The binder covered a patch of fumarate hydratase (Terrabacteria group) where largely nonpolar strands meet a proline-bearing loop, with charged side chains around the rim.

Target sequence: MSNQAPSSLDVGERVVFSGRILCGRDAVLPKVCQLFADGKLDQLDADFNGAAILHTAVSNAGIGPTSSNKLEIEESFESLCEAGVRVFLGKGAIKPETVSILGDHEAIFAVVPPVTALMGKGMRTRRCVAFPELGMEALYEIELEECPAIVAAAHGRSIF

The starting design was a 94-residue minibinder that faced this patch with its first and third helices.

Starting sequence: PSEEERKRIDKFSRHFIIAPTEDMLEKAREAGNEKHAEVLKQILSLLKKMSDKGLQRVTKLFAIVYMMSAEDIPPEELEKLLRELLELMKRNPN

This is the structural model for those sequences.
Amino acid sequence: MSNQAPSSLDVGERVVFSGRILCGRDAVLPKVCQLFADGKLDQLDADFNGAAILHTAVSNAGIGPTSSNKLEIEESFESLCEAGVRVFLGKGAIKPETVSILGDHEAIFAVVPPVTALMGKGMRTRRCVAFPELGMEALYEIELEECPAIVAAAHGRSIF
Amino acid sequence: PSEEERKRIDKFSRHFIIAPTEDMLEKAREAGNEKHAEVLKQILSLLKKMSDKGLQRVTKLFAIVYMMSAEDIPPEELEKLLRELLELMKRNPN
């Protein structure tokens, strides 16, 4: 996979992501944002600087389902960008305000296909980073192989 | 990347659309929904016969419609969406 900076990608561009990626969605992301607000994010064994987050749960069977941009997820974008996250992977539309926030932080939102089982086949490591009491909804780190995506928002613009 | 990996990357649209359709077919079979499985087989056959350019256009349209969804699209609705997109592409090849 090319190691391009997210800010070099444009809306509509087709990309393939491989590597370590964080997984969390509506249950866990508000809790991560609270840790960041409390200055405690560095207590987690994960590097958020330049990170990618996939809006999904993680189970023994693989990853999925991917969650749409519910209120809890969309409200997390700004805090996560401030923490250093630059790639958000998921589905669903985002508000113009959120598109602007992403652009201000040189971050992108990209859409992944509805089927995450194929991506899970390449998952060699699955590590719970935080909030293990949430089970499959906890914050995880996984290794992905060939996760296809289409850039949906970048540089203050969006496909929407 | 290996040559096999490069071929997969070069066929991005295949992975974005065909893999979800294959997953829906598997789930329909597991649920015993033969009518649904038969329709999905037909859609999958059409997708596999398309040129790379055709798949690229279908993939862009699918991504746009899929992104408009606020929630997970039920398998039956996703199937209908794919069928409508394929019919649109047949009538409007541009």

All structures and outcomes here were computed by prediction, not measured.

## Variant 1: Ala19Phe

Ala19, in binder helix 1, only grazed target Val115 and Leu118. The Ala19Phe variant's predicted interaction lost strength against the starting design. It could not be placed reliably on the target, so its contacts were unknown; the ring may have been too bulky for the space.

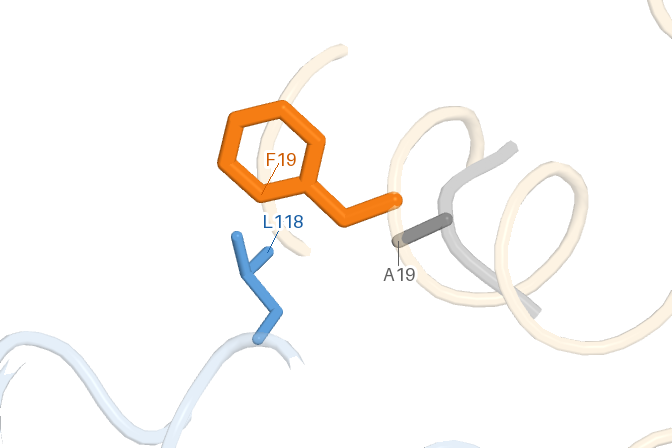
Ala19Phe overlaid on the earlier pose near target Leu118, with the old side chain gray, the new one orange and the target blue. Here and below, any dashes link polar atoms that lie close in one sampled model; the text goes by what most predictions agree on, which may be fewer bonds.

## Variant 2: Glu5His

Glu5, early in helix 1, had no lasting contact with the target. With Glu5His in the binder, affinity was predicted to fall. The binding position was again uncertain, leaving no contacts to explain the loss.

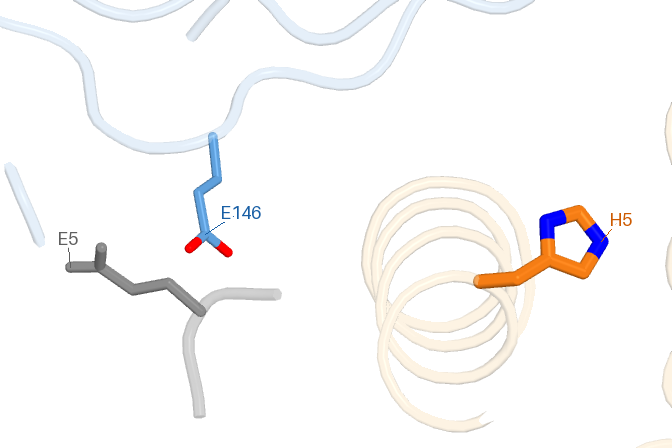
Glu5His overlaid on the earlier pose, with target Glu146.

## Variant 3: Gln56Glu

Gln56, in helix 3, made no consistent contact with the target. Our model estimated that Gln56Glu left binding about the same. The glutamate formed a salt bridge with target Arg14, and binder Ala63 met target Ile150. Exposed charge pairs often barely repay the cost of shedding water, which may have applied here.

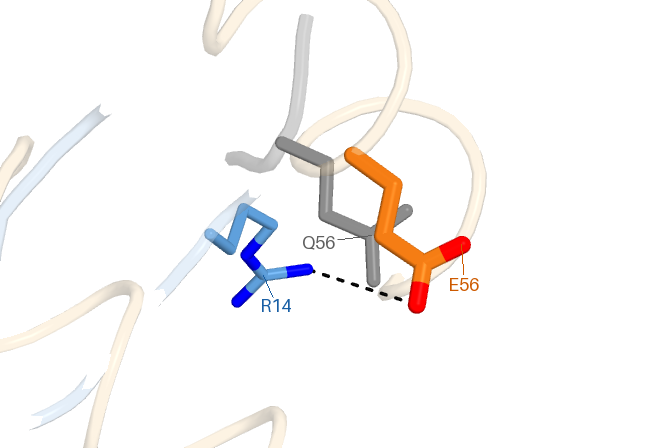
Gln56Glu with target Arg14.

## Variant 4: Gln56Arg

The same unengaged glutamine was changed to arginine. The predicted affinity of the Gln56Arg variant came out far ahead of the starting design's, and it became the current lead.

Arg56 lay close to target Arg14, a pairing of like charges that did not explain the gain. Elsewhere, binder Thr59 and Ala63 settled against target Ile150, and binder Pro20 reached target Pro113, while binder Phe62 and Tyr66 lost contacts. The long, helix-friendly arginine may have helped reseat helix 3.

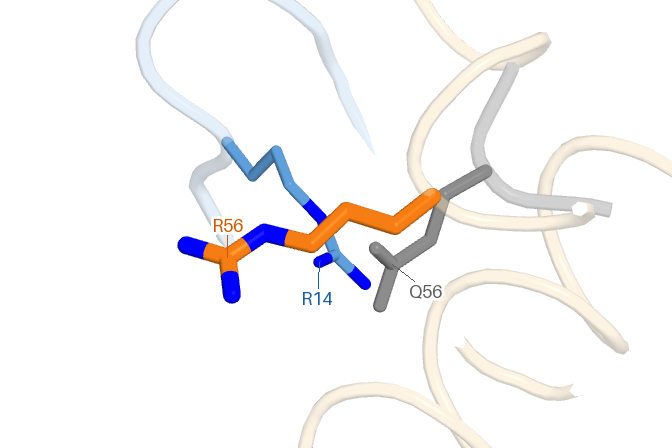
Gln56Arg with target Arg14.

## Variant 5: Ile17Tyr

Ile17, in helix 1, had no regular partner on the target. The computed affinity conferred by Ile17Tyr roughly equaled that of the current lead, which was retained. The tyrosine hydrogen-bonded to target Arg14, but binder Phe12 left that arginine and binder Lys11 lost its salt bridge to target Glu146. Gains and losses plausibly cancelled.

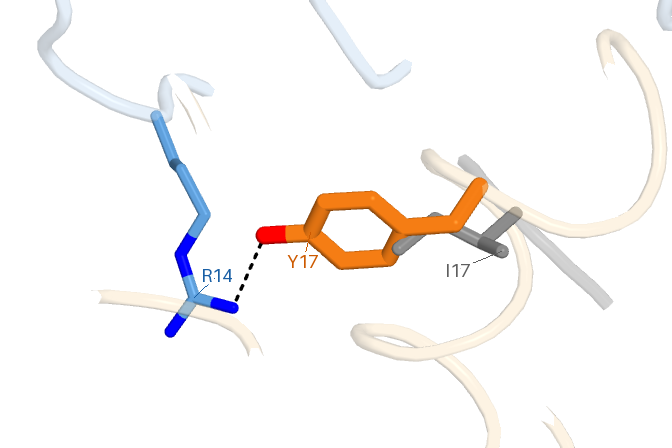
Ile17Tyr with target Arg14.

## Variant 6: Ile17Tyr and Ala70Asn

Ile17Tyr was paired with Ala70Asn at the end of helix 3, where alanine had brushed target Ser67, Asn69, Lys91 and Gly92. The pair was predicted to make a tighter binder than the current lead, and both mutations were carried forward.

Asn70 rested against target Lys91 and hydrogen-bonded to its backbone, while Tyr17 again bonded to target Arg14. The binder shifted, and its Asp52 formed a salt bridge with that arginine. Since Ile17Tyr alone had been neutral, the asparagine probably made the difference, alone or with the tyrosine, by offering the target loop an amide partner.

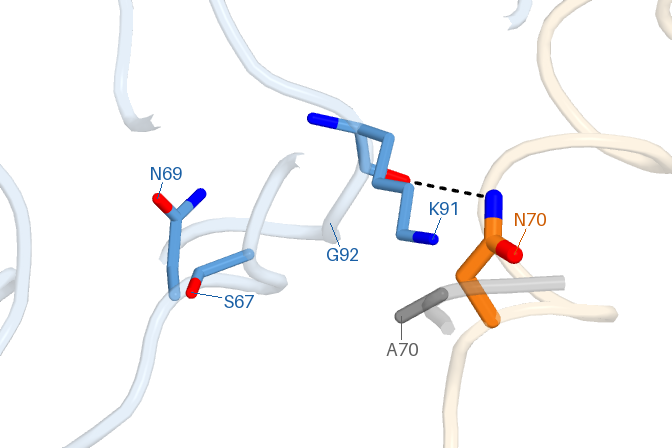
Ala70Asn with target Ser67, Asn69, Lys91 and Gly92.

## Variant 7: Leu55Phe and Ala63Val

These mutations enlarged two helix 3 residues: Leu55, which had skimmed target Arg14, and Ala63, which had sat against target Ile150. The modelled interaction lost much strength against the current lead.

Phe55 found no stable partner, whereas Val63 touched target Val111, Ile150 and Ile159. The bridge from binder Asp52 to target Arg14 disappeared. A branched valine may have wedged the helix out of position, but neither mutation was tested alone.

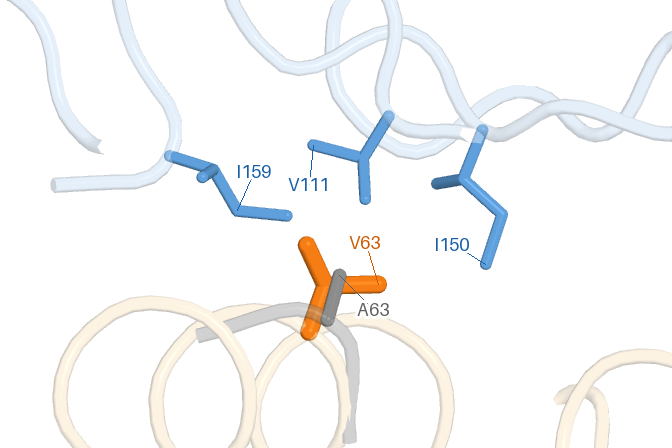
Ala63Val with target Val111, Ile150 and Ile159.

## Variant 8: Tyr17Val and Asn70Gln

Binder Tyr17 had hydrogen-bonded to target Arg14, and binder Asn70 to the backbone of target Lys91. With Tyr17Val and Asn70Gln, affinity was expected to fall far below that of the current lead.

Val17 made no lasting contact, and the longer Gln70 bonded to target Lys91 without retaining the backbone bond. Binder Asp52 also lost its salt bridge, although binder Asp10 gained one to target Arg14. Altered reach at either mutated position could have been responsible.

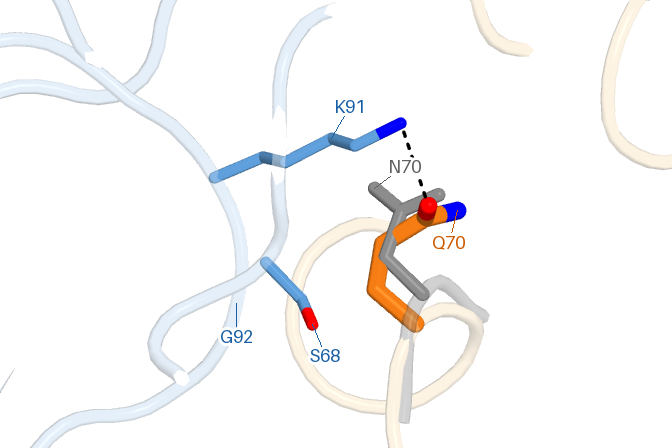
Asn70Gln with target Ser68, Lys91 and Gly92.

## Variant 9: Glu71Ile

Glu71, in the loop after helix 3, had leaned on target Ala93 and hydrogen-bonded to its backbone. Our model estimated that Glu71Ile diminished binding relative to the current lead. Isoleucine made only glancing contact with target Gly92 and Ala93, suggesting that a nonpolar side chain could not replace the lost polar anchor.

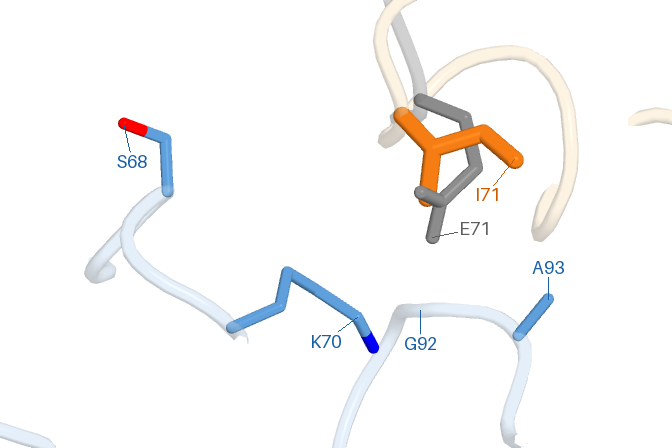
Glu71Ile with target Ser68, Lys70, Gly92 and Ala93.

## Variant 10: Asp52Glu and Lys60Pro

In helix 3, Asp52 had paired with target Arg14, and Lys60 had lain against target Gly12 and Ile159. Set against the current lead, this variant's predicted affinity came out far behind.

Glu52 kept the salt bridge, while Pro60 retained only the contact with target Ile159. Binder Pro20, Asp23 and Tyr66 lost contacts along target Val111 to Pro114. Proline disrupts helical hydrogen bonding and was the likelier cause, though the mutations were not separated.

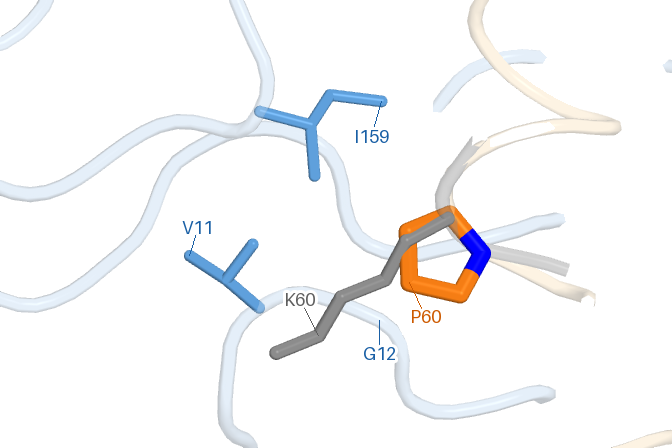
Lys60Pro with target Val11, Gly12 and Ile159.

## Variant 11: Asp23Glu and Lys27Phe

In helix 1, Asp23 had touched target Pro114, and Lys27 had sat near the like-charged target Lys91. The modelled affinity conferred by Asp23Glu and Lys27Phe about matched that of the current lead, and neither was kept.

Glu23 preserved the proline contact and added a salt bridge to target Lys91, while Phe27 had no consistent partner. The improved charge pairing may have been too exposed to matter.

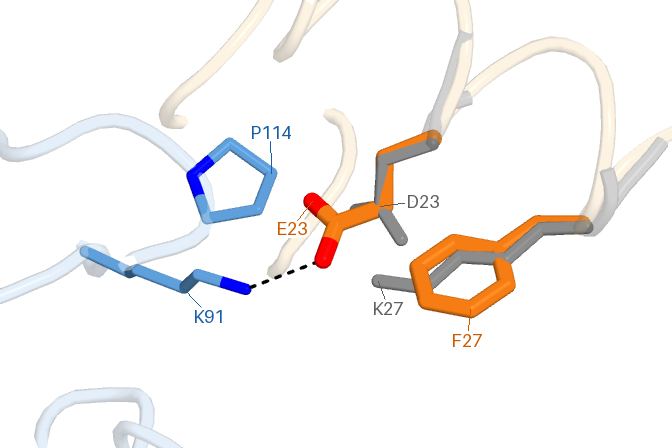
Asp23Glu and Lys27Phe with target Lys91 and Pro114.

## Variant 12: Pro20Ala

Pro20, within helix 1, had nestled against target Pro113 and Pro114. Pro20Ala was predicted to make the binder tighter than the current lead, and this variant took its place.

Ala20 scarcely reached target Pro114. Earlier in the helix, however, Arg8 gained contact with target Val16, and Ile9 with target Arg14 and Val16. Binder Tyr17 and Asp52 gave up their polar links to that arginine. Removing the proline may have let a more regular helix lie along the target's strands.

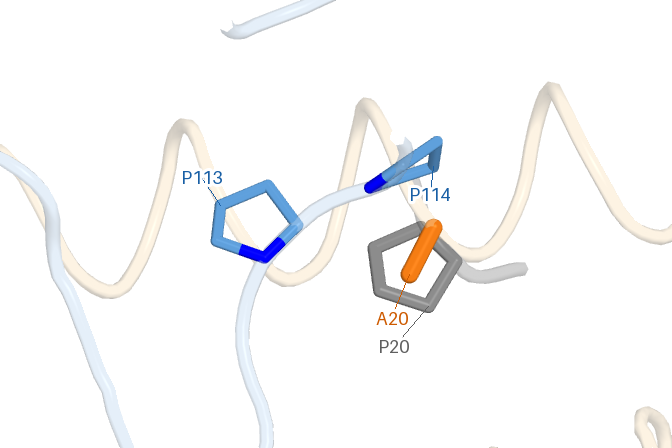
Pro20Ala with target Pro113 and Pro114.

## Variant 13: Phe12Met

Phe12, in helix 1, had rested on target Val16, Glu146 and Pro148. The Phe12Met variant's computed interaction kept about the strength of the current lead, which stayed in place. Methionine touched the same residues, suggesting that an aromatic ring was unnecessary.

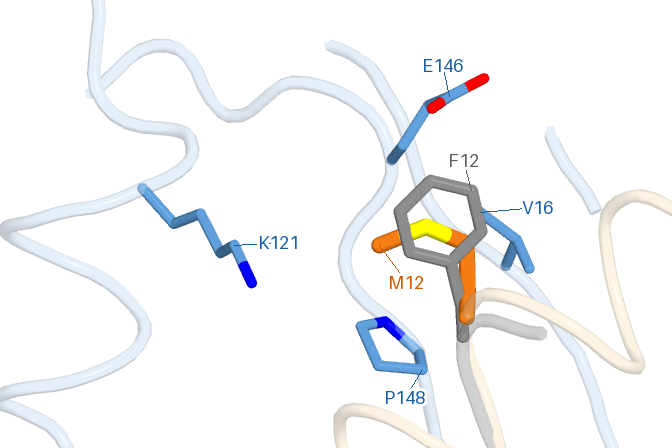
Phe12Met with target Val16, Lys121, Glu146 and Pro148.

## Variant 14: Phe12Lys

Phe12Lys put a charged side chain where the ring had met target Val16, Glu146 and Pro148. With this mutation, affinity was predicted to hold steady, and the current lead was unchanged.

Lysine kept those contacts and formed a salt bridge with target Glu146, while binder Ile9 lost touch with target Val16. Its hydrocarbon stem probably stood in for the ring, with no net benefit from the charge.

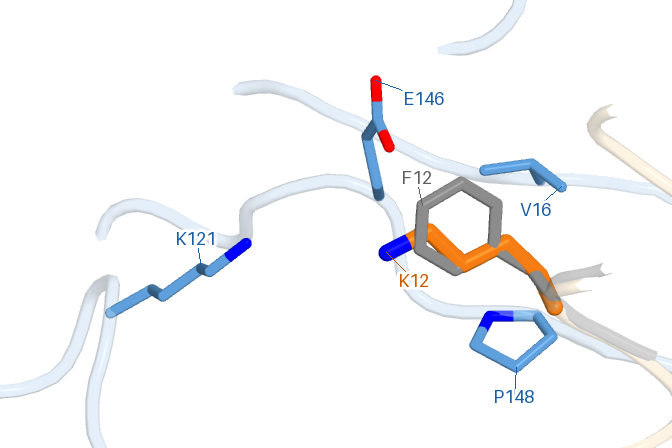
Phe12Lys with target Val16, Lys121, Glu146 and Pro148.

## Variant 15: Asn70Asp

In the current lead, Asn70 still lay against target Lys91, though without its earlier backbone bond. Our model estimated that Asn70Asp did not appreciably change binding, and it was not kept. Aspartate added a salt bridge to that lysine, and binder Tyr66 bonded to the backbone of target Val112. Side-chain size may have mattered more than charge.

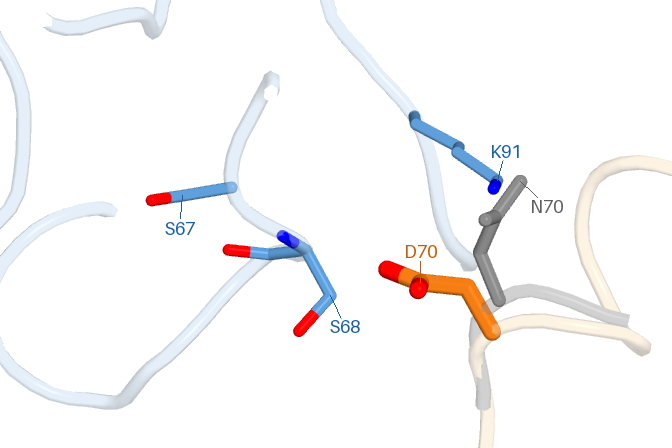
Asn70Asp with target Ser67, Ser68 and Lys91.

## Variant 16: Lys27Tyr

Binder Lys27, near the positive charge of target Lys91, was changed to tyrosine. The variant's predicted affinity came out about even with the current lead's, and it was not adopted. Tyr27 made no persistent contact, although binder Glu71 gained a hydrogen bond to target Asn69. As in the Phe27 variant, any repulsion removed seemed minor.

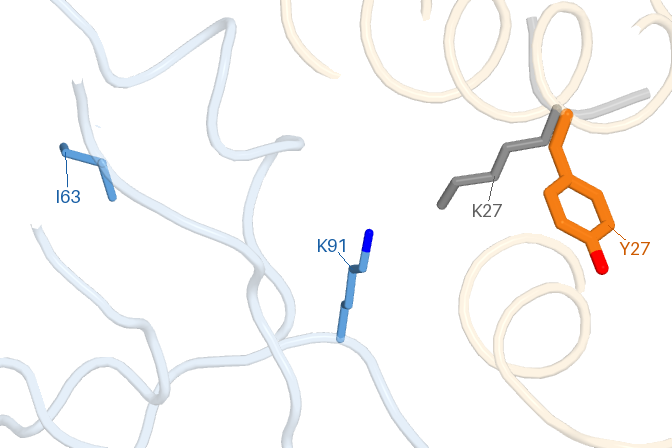
Lys27Tyr with target Ile63 and Lys91.

## The best design

Variant 12 ranked highest, carrying Ile17Tyr, Pro20Ala, Gln56Arg and Ala70Asn. Its predicted binding was far stronger than the starting design's, and its interface was modelled with confidence.

Final sequence: PSEEERKRIDKFSRHFYIAATEDMLEKAREAGNEKHAEVLKQILSLLKKMSDKGLRRVTKLFAIVYMMSNEDIPPEELEKLLRELLELMKRNPN

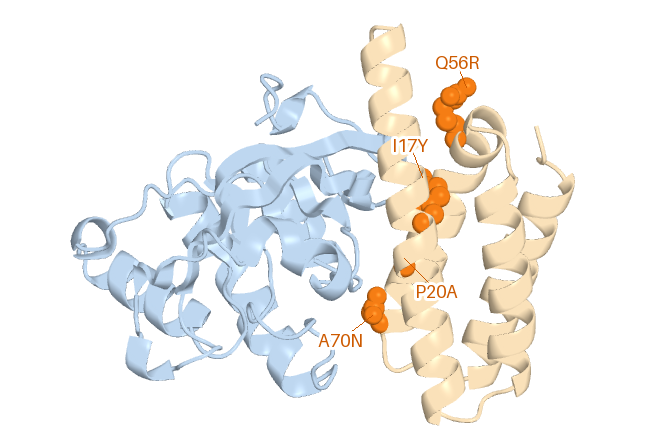
The final complex, with the target pale blue, the binder pale orange and side chains that differ from the start as orange spheres.

## What this target wants from a binder

The predictions favored a nonpolar center presented by two unbroken helices. Binder Phe16 covered target Val111 to Pro113 and Pro148 to Ile150, while binder Tyr66 and Met67 also converged on target Val111. Binder Tyr17, Thr59 and Ala63 surrounded target Ile150, and binder Ile64 and Met68 met target Phe160. Most of these positions were never varied, so their importance was inferred from contacts.

At the binder's edges, the predictions favored alanine over proline at 20, arginine at 56, a short polar side chain at 70 (asparagine or aspartate, tested alongside Tyr17), and glutamate over isoleucine at 71. Position 12 accepted phenylalanine, methionine or lysine, and position 27 was also tolerant. Added salt bridges alone brought no clear predicted gain.

The predictions argued against phenylalanine at binder position 19 and histidine at 5. On the evidence of paired mutations only, they also disfavored proline within helix 3, extra bulk at 55 and 63, and valine at 17 combined with glutamine at 70.